A tryptophan on one helix, with small alanines nearby and a glutamate farther along, is the landmark of the site considered here. The target is a toxin from Alphaproteobacteria, possibly a single domain of it, and the binder is a helical miniprotein of 72 residues. All structures and binding outcomes below come from computer prediction, and none has been measured.

Target sequence: MPEGKLERYRLTLAAQADLAAIWIYTAETWSAAQAEAYVGGIRRTLDLLLAHPLMARERTEIDPPVRIHRHRAHLIVYRVEAPYLVVIRIRHGHEDWLEDPYGGAGES

Starting binder: SQKLRNLLGIVKAYIEANPAEFAERVLAKSIPESVKLVQSLYRFVYGEEVSAADARDFVEGVKEIAREKVAQ

Folding the sequences together gives this model.
């Protein structure tokens, strides 16, 4: 199998919470349909990252190192831990994600 | 289920972190509307469907949390 190809992605509990918060905020601010569309877009972007997990550079200034890919207003913070693409967080681009990319929560 | 317990904790944290007006809107929604919203939220977090019965039980838990928030 190609070394850069992963079989599946896995969201940490913190990333699941991030996804839920995006849905709740979007549904409350605009509509449930727009929340569905935005979250659906995030999941399709995760499929892209599964196919090309190394497209974002590894950010070694962060410990442990992460890769960061932008989806619209949000940043997908992830690691490659074969055979998984591990989504650590899904942060808003205007948050201080460099100061706290793990958000005090890692994979348990 | 563990997934519903996890989601309840997430929603609880969201209610507690936001102004009481959000909790008031949660309380104002009808049970049928709330059930549909929960089913949608659960589907998007877990990629699975949740029964209307389990969603209704979840909504009862959420409304209890919202009442506590408003009472603060």
């Amino acid at each position: 199998m190609p070394e850069g190809k992963l079989e599946r992605y896995r969201l940490t509990l913190a990333a699941q919470a991030d996804l839920a918060a995006i849905w709740i905020y979007t549904a409350e601010t605009w509509s449930a349909a727009q929340a569905e569309a935005y979250v659906g877009g995030i999941r399709r972007t995760l499929d892209l990252l599964l196919a090309h997990p190394l497209m974002a550079r590894e950010r070694t200034e962060i410990d442990p190192p992460v890769r960061i890919h932008r989806h619209r207003a949000h940043l997908i913070v992830y690691r490659v831990e074969a055979p998984y693409l591990v989504v650590i967080r899904i942060r808003h681009g205007h948050e201080d994600w460099l100061e706290d990319p793990y958000g005090g929560a890692g994979e348990s | 289920s563990q997934k519903l317990r996890n989601l309840l904790g997430i929603v609880k944290a969201y209610i507690e972190a936001n102004p009481a007006e959000f909790a008031e809107r949660v309380l104002a929604k009808s049970i049928p509307e709330s059930v549909k919203l929960v089913q949608s939220l659960y589907r998007f977090v877990y990629g699975e469907e949740v029964s209307a019965a389990d969603a209704r039980d979840f909504v009862e838990g959420v409304k209890e949390i919202a009442r506590e928030k408003v009472a603060q």

The binder's third helix lies against the target's Trp23, which it touches through Leu37, Ser40, Leu41 and Phe44. Its first two helices place Ile10, Tyr14 and Phe22 along the target from Ala17 to Glu28, and its Arg25 and Lys29 form salt bridges with that glutamate. Each trial makes two mutations in the working design, the best binder so far, so an outcome belongs to the pair.

Trial 1 makes N6L and L37V. The binder's Asn6 grazes the target's Leu13 and Gln16, while Leu37 rests on Trp23. Per the model, binding falls sharply, and no reliable pose emerges. Valine is shorter than leucine and less suited to a helix, so it may fail to reach the tryptophan ring.

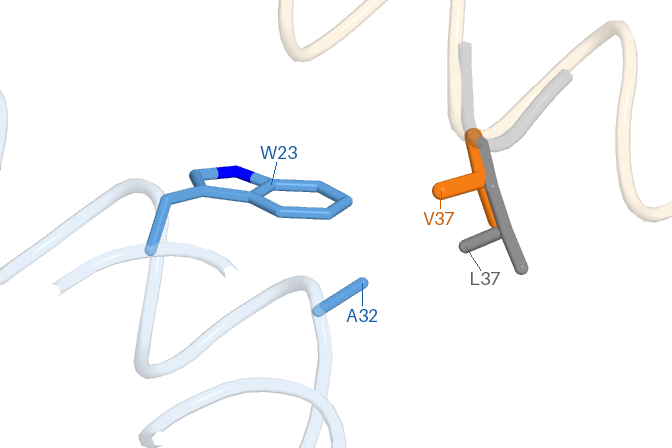
L37V, overlaid on the starting pose near Trp23 and Ala32, with the old side chain gray, the new one orange and target residues blue. Dashes in these pictures mark polar contacts in a single prediction; some don't hold up in repeat predictions, and the text doesn't count them.

Trial 2 combines Y14I and Y46N. The binder's Tyr14 lies on the target's Ala21 and Ile24, and Tyr46 brushes Gln16 and Arg43. Against the working design, the pair is predicted to be far worse. The complex is too uncertain to show which lost ring matters.

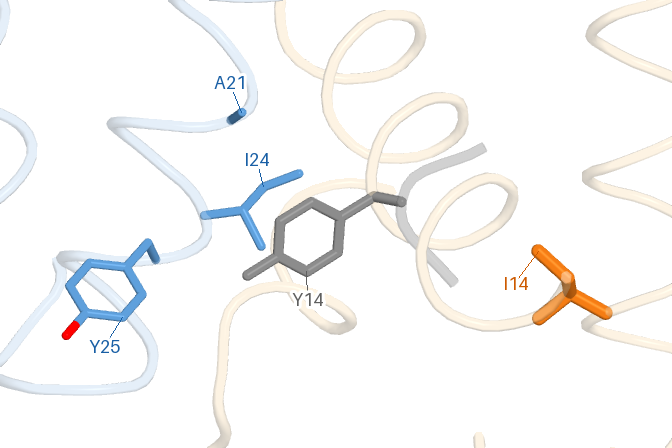
Y14I, overlaid on the starting pose near the target's Ala21, Ile24 and Tyr25.

Trial 3 introduces I10K and F22L. The binder's Ile10 covers the target's Ala17, and Phe22 meets Ile24 and Glu28. The modelled binder becomes much less sticky, with no dependable placement. Lysine is a plausible cause, since an alanine surface offers nothing to offset a buried charge.

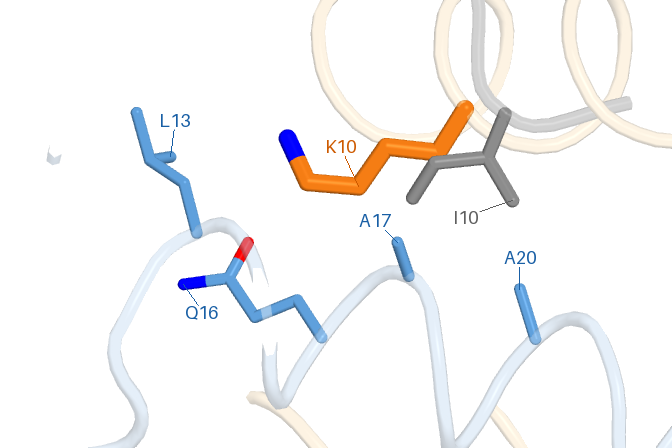
I10K beside the target's Leu13, Gln16, Ala17 and Ala20.

Trial 4 makes L41T and F44L. The binder's Leu41 touches the target's Ala20 and Trp23, and Phe44 touches Trp23 and Val39. With these mutations built in, the target is expected to find a far looser partner. No clear pose results; threonine at 41 may be too short and polar for this hydrophobic spot.

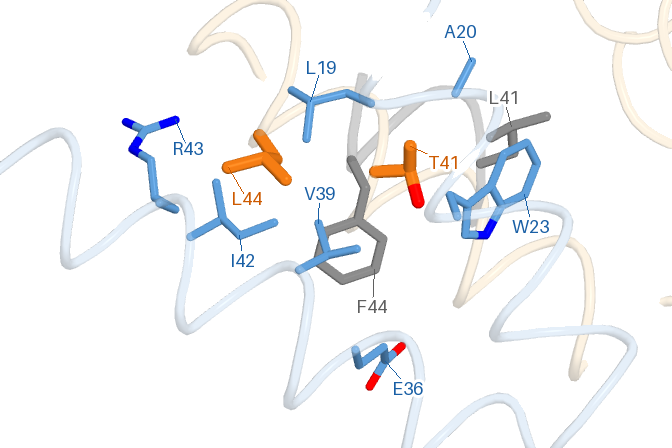
F44L and L41T near the target's Ala20, Trp23 and Val39.

Trial 5 pairs P32E in the binder's third helix with G61A in its fourth. Neither original residue makes lasting contact with the target. The model suggests that affinity ends up higher than before, and both mutations enter the working design. The new side chains also stay clear of the target, so contacts do not explain the gain. Alanine favors a helix more than glycine does, and a steadier fold is one possibility.

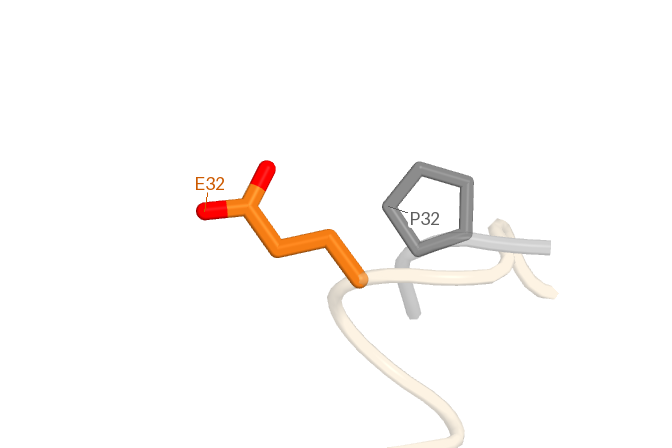
P32E, with no target residue close enough to be drawn.

Trial 6 makes I10L and L37N. The binder's Ile10 now touches the target's Gln16 and Ala17, and Leu37 still rests on Trp23. Predicted binding drops steeply, and the binder has no trustworthy pose. Leucine for isoleucine is a mild exchange, which casts more suspicion on placing a polar amide against the tryptophan.

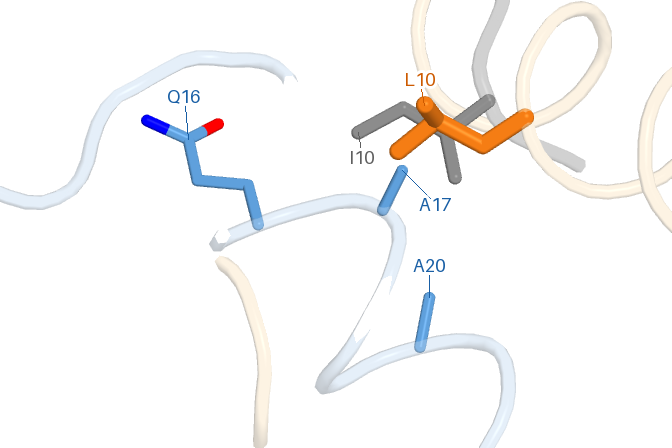
I10L beside the target's Gln16, Ala17 and Ala20.

Trial 7 tests Y14T and F22L, replacing the binder's rings over the target's Ala21, Ile24 and Glu28. The pair is computed to be about equivalent to the working design, which is retained. The pose shifts: the binder's Thr14 keeps Ala21 and Ile24, while Leu22 meets Tyr25 and Glu28. The binder's Arg25 loses its salt bridge, but its Ile10 and Asn18 gain contacts, perhaps in compensation. Since F22L is tolerated here, I10K looks the likelier problem in trial 3.

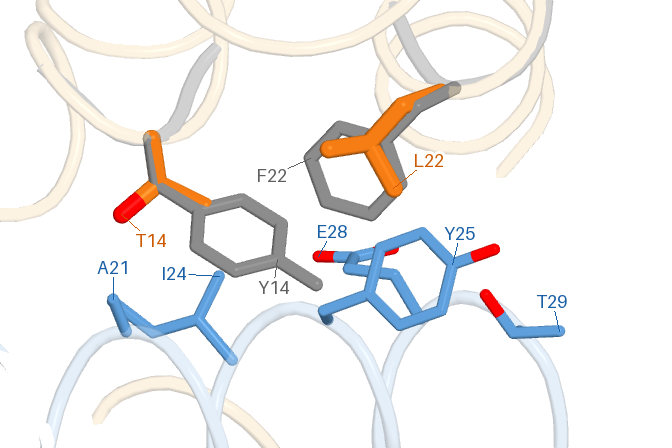
Y14T and F22L near the target's Ala21, Ile24, Tyr25 and Glu28, with the old binder overlaid on the new pose.

Trial 8 introduces R43E and G47D. The binder's Arg43 and Gly47 both lightly touch the target's own Arg43. In the prediction, the binder turns far less sticky and finds no convincing pose. Acids might seem to suit an arginine, but the target's Glu36 is also close and may repel them.

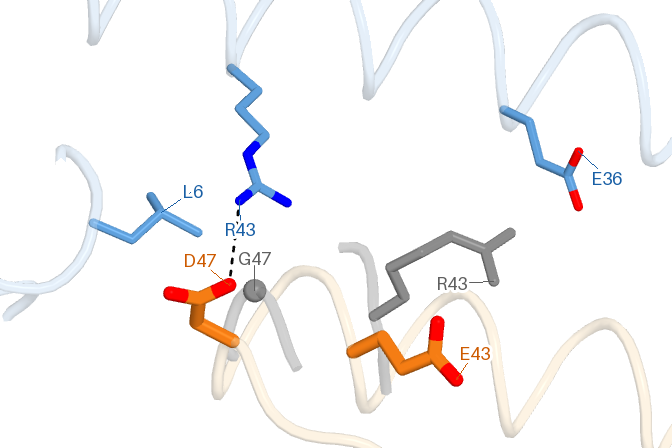
G47D and R43E near the target's Leu6, Glu36 and Arg43.

Trial 9 makes L37F and L41V, altering both binder leucines that lie on the target's Trp23. The target is predicted to find this a much looser partner, and the arrangement is unresolved. Both replacements are hydrophobic, which suggests that shape matters as well as greasiness around the ring.

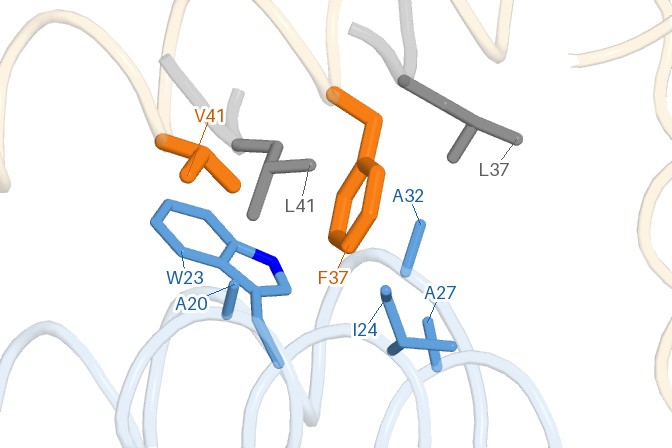
L37F and L41V near the target's Ala20, Trp23 and Ile24.

Trial 10 combines I10F and E60Y. The binder's Ile10 contacts the target's Gln16 and Ala17, whereas Glu60 has no steady partner. The model puts affinity higher than before, and both mutations are carried forward. Phe10 keeps the old contacts and extends to the target's Ala20. Small alanines leave room for a broad ring, a likely source of the gain, although Tyr60 could help indirectly without touching the target.

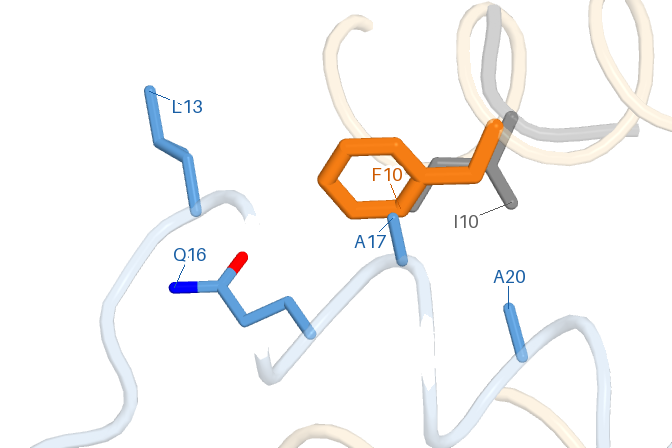
I10F beside the target's Leu13, Gln16, Ala17 and Ala20.

Trial 11 makes L41Q and R43L. The binder's Leu41 sits on the target's Ala20 and Trp23, and its Arg43 skims the target's Arg43. According to the model, binding declines heavily, leaving no credible pose. Glutamine probably puts a polar group where the tryptophan needs hydrocarbon, though the lost arginine may contribute.

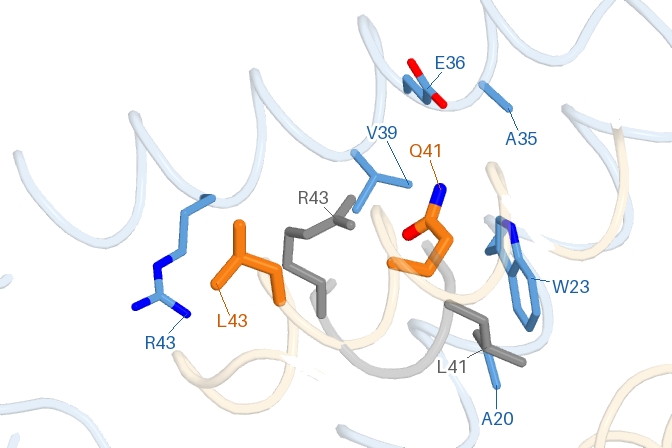
L41Q and R43L near the target's Ala20, Trp23, Glu36 and Arg43.

Trial 12 introduces N18Q and F44S. The binder's Asn18, in a loop, has no lasting contact, while Phe44 lies against the target's Leu19, Trp23, Val39 and Ile42. The pair is predicted to be far better, and both mutations join the working design. Ser44 touches only Val39, and Gln18 remains free. Elsewhere, the binder's Phe10 reaches the target's Leu13 and its Tyr46 settles on Gln16. The bulky ring may have kept the helices from seating closely, though neither mutation is tested alone.

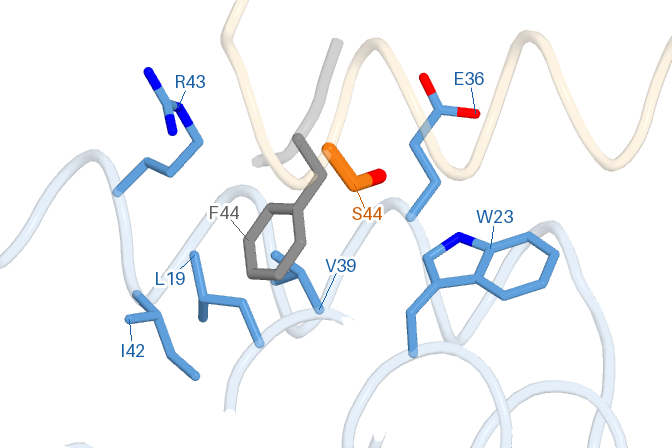
F44S near the target's Leu19, Trp23, Val39 and Ile42.

Trial 13 makes S40T and S44P. The binder's Ser40 lies against the target's Trp23 and hydrogen-bonds to it and to Glu36, while Ser44 touches Val39. The computed binder becomes far less sticky. Its pose moves, Thr40 merely leans on Glu36, Pro44 grazes the target's Gly40 and Arg43, and the salt bridges to Glu28 vanish. Proline probably distorts the helix, and threonine's extra methyl may spoil the serine's fit.

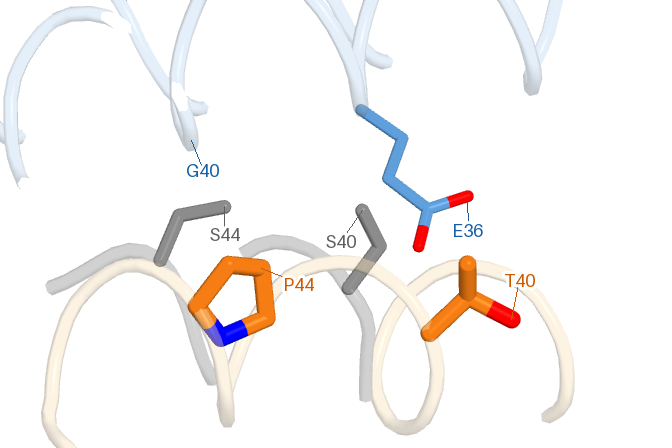
S44P and S40T near the target's Glu36 and Gly40, with the old binder overlaid on the new pose.

Trial 14 pairs F10W with Y46F. The binder's Phe10 spans the target's Leu13, Gln16, Ala17 and Ala20, and Tyr46 hydrogen-bonds to Gln16. The target is expected to find an essentially unchanged partner, so the working design stands. Trp10 covers the same patch, while Phe46 loses the hydrogen bond and only brushes the target. Either large ring seems to serve at position 10.

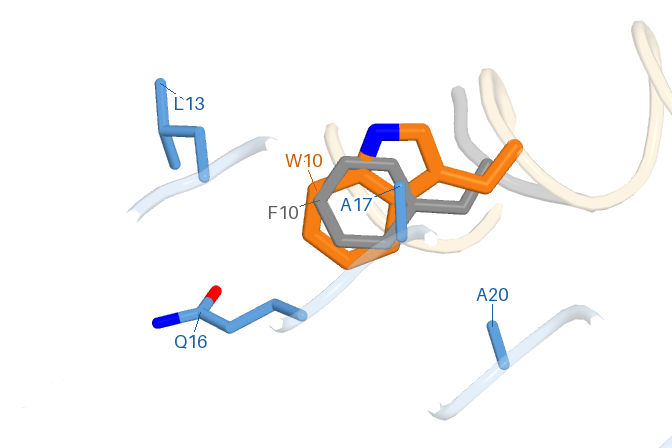
F10W beside the target's Leu13, Gln16, Ala17 and Ala20.

Trial 15 makes Y14Q and L41F. The binder's Tyr14 covers the target's Ala21 and Ile24, and Leu41 covers Ala20 and Trp23. The model leaves affinity far lower than before. Gln14 keeps the old contacts, but Phe41 trades Ala20 for Val39, and the binder's Ser40 parts from Trp23. The larger side chain plausibly wedges the helix away from the tryptophan.

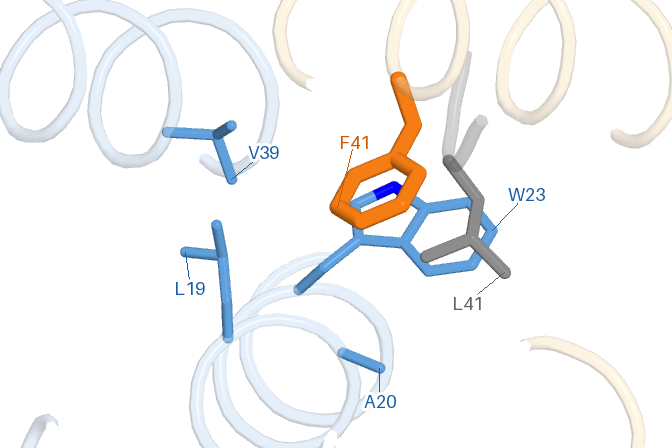
L41F near the target's Leu19, Ala20, Trp23 and Val39.

Trial 16 introduces R25K and R43N. The binder's Arg25 forms a salt bridge with the target's Glu28, and its Arg43 now forms one with Glu36. Predicted binding moves neither up nor down appreciably, and the pair is set aside. Lys25 preserves its bridge, whereas the binder's Lys29 loses its own and Asn43 has no steady contact. The bridge to Glu36 thus appears dispensable.

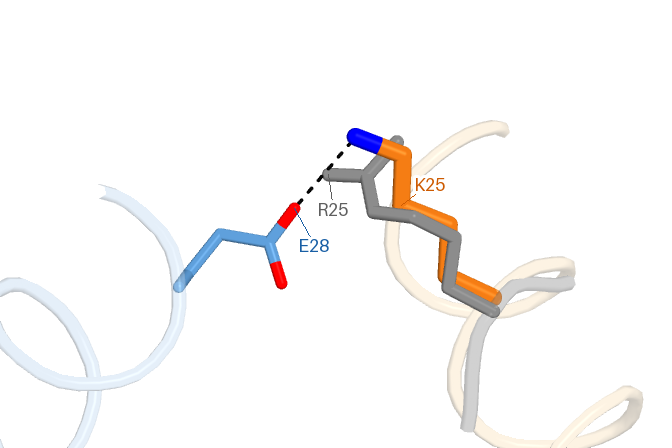
R25K beside the target's Glu28.

Trial 17 combines F10S and S40I. The binder's Phe10 covers the target from Leu13 to Ala20, and Ser40 hydrogen-bonds to Trp23 and Glu36. The modelled result is far worse than the working design. Ser10 reaches only Ala17, Ile40 touches only Glu36, and the salt bridges to Glu28 disappear. Lost nonpolar coverage and a lost hydroxyl could each be responsible.

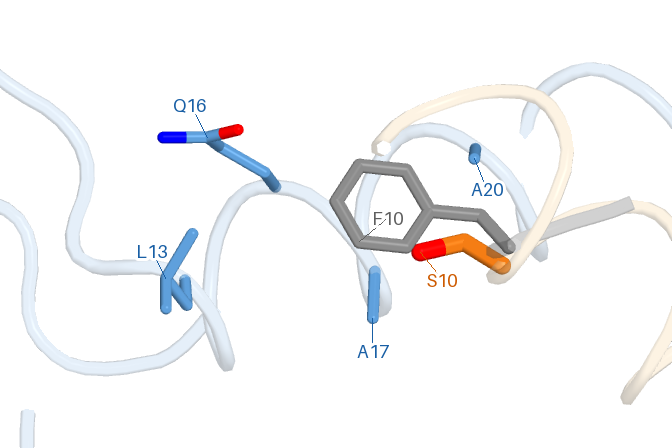
F10S beside the target's Leu13, Gln16, Ala17 and Ala20.

Trial 18 makes A17S and G47L. The binder's Ala17 has no regular contact, and its Gly47 just reaches the target's Arg43. The binder is predicted to be about as sticky as before, and neither mutation is kept. Leu47 lies against that arginine, but the binder's Val45 loses Gln16 and Leu19, and its Tyr46 loses the hydrogen bond to Gln16. Gains and losses may cancel.

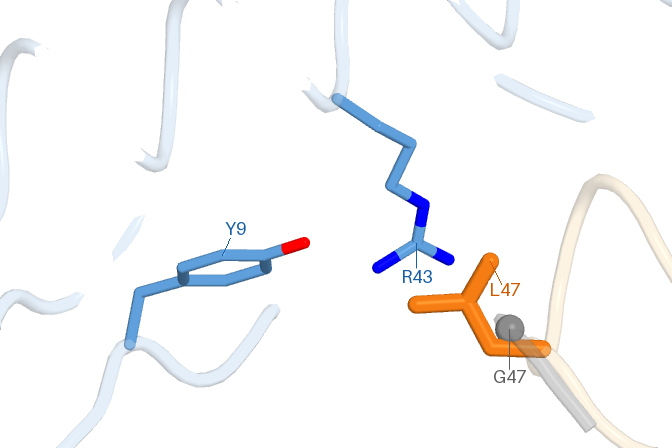
G47L near the target's Tyr9 and Arg43.

Trial 19 tests F22Y and Y46R. The binder's Phe22 rests on the target's Ile24 and Glu28, and Tyr46 both lies against and hydrogen-bonds to Gln16. The target is expected to find a much looser partner. Tyr22 no longer touches Ile24, Arg46 retains only the hydrogen bond, and the binder's Lys29 loses its salt bridge. Leucine at 22 and phenylalanine at 46 were tolerated, so added polarity at either position may be the cost.

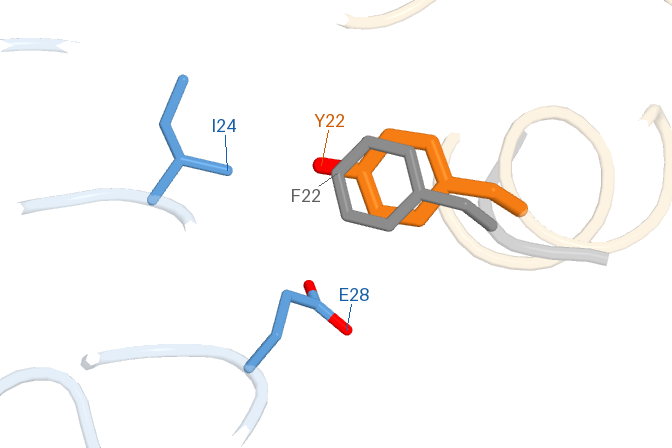
F22Y beside the target's Ile24 and Glu28.

The best design overall is that of trial 12, carrying I10F, N18Q, P32E, F44S, E60Y and G61A. It is predicted to bind far better than the starting binder, and its interface is modelled with confidence.

Final binder: SQKLRNLLGFVKAYIEAQPAEFAERVLAKSIEESVKLVQSLYRSVYGEEVSAADARDFVYAVKEIAREKVAQ

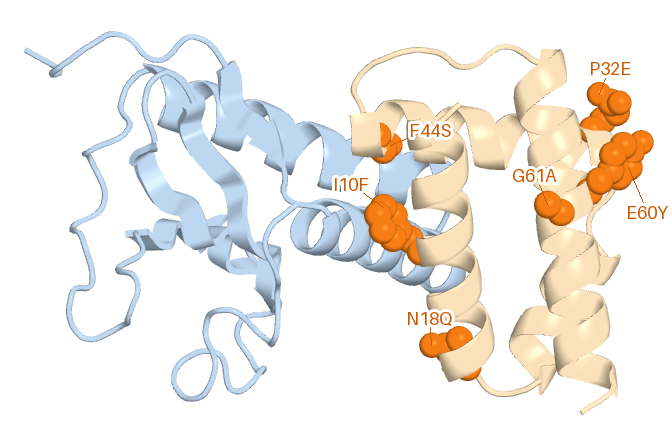
The final complex, with the target pale blue, the binder pale orange and side chains that differ from the start as orange spheres.

The predictions favor a binder fitted closely around the target's Trp23, with leucines at 37 and 41 and a hydrogen-bonding serine at 40. Every variant altering one of these fares far worse, although always alongside a second mutation. A small serine is favored at binder position 44, next to Val45, which meets the target's Gln16, Leu19 and Ala20. Position 10 suits a large aromatic ring over the target's Leu13, Gln16, Ala17 and Ala20, and position 46 suits a ring near Gln16.

The binder's Tyr14 and Phe22 cover the target's Ile24 but can be exchanged together for threonine and leucine, and either arginine or lysine at 25 pairs with Glu28. The predictions argue against lysine or serine at binder position 10, polar or reshaped replacements for the two leucines, branched side chains at 40, proline at 44, and acids placed together at 43 and 47.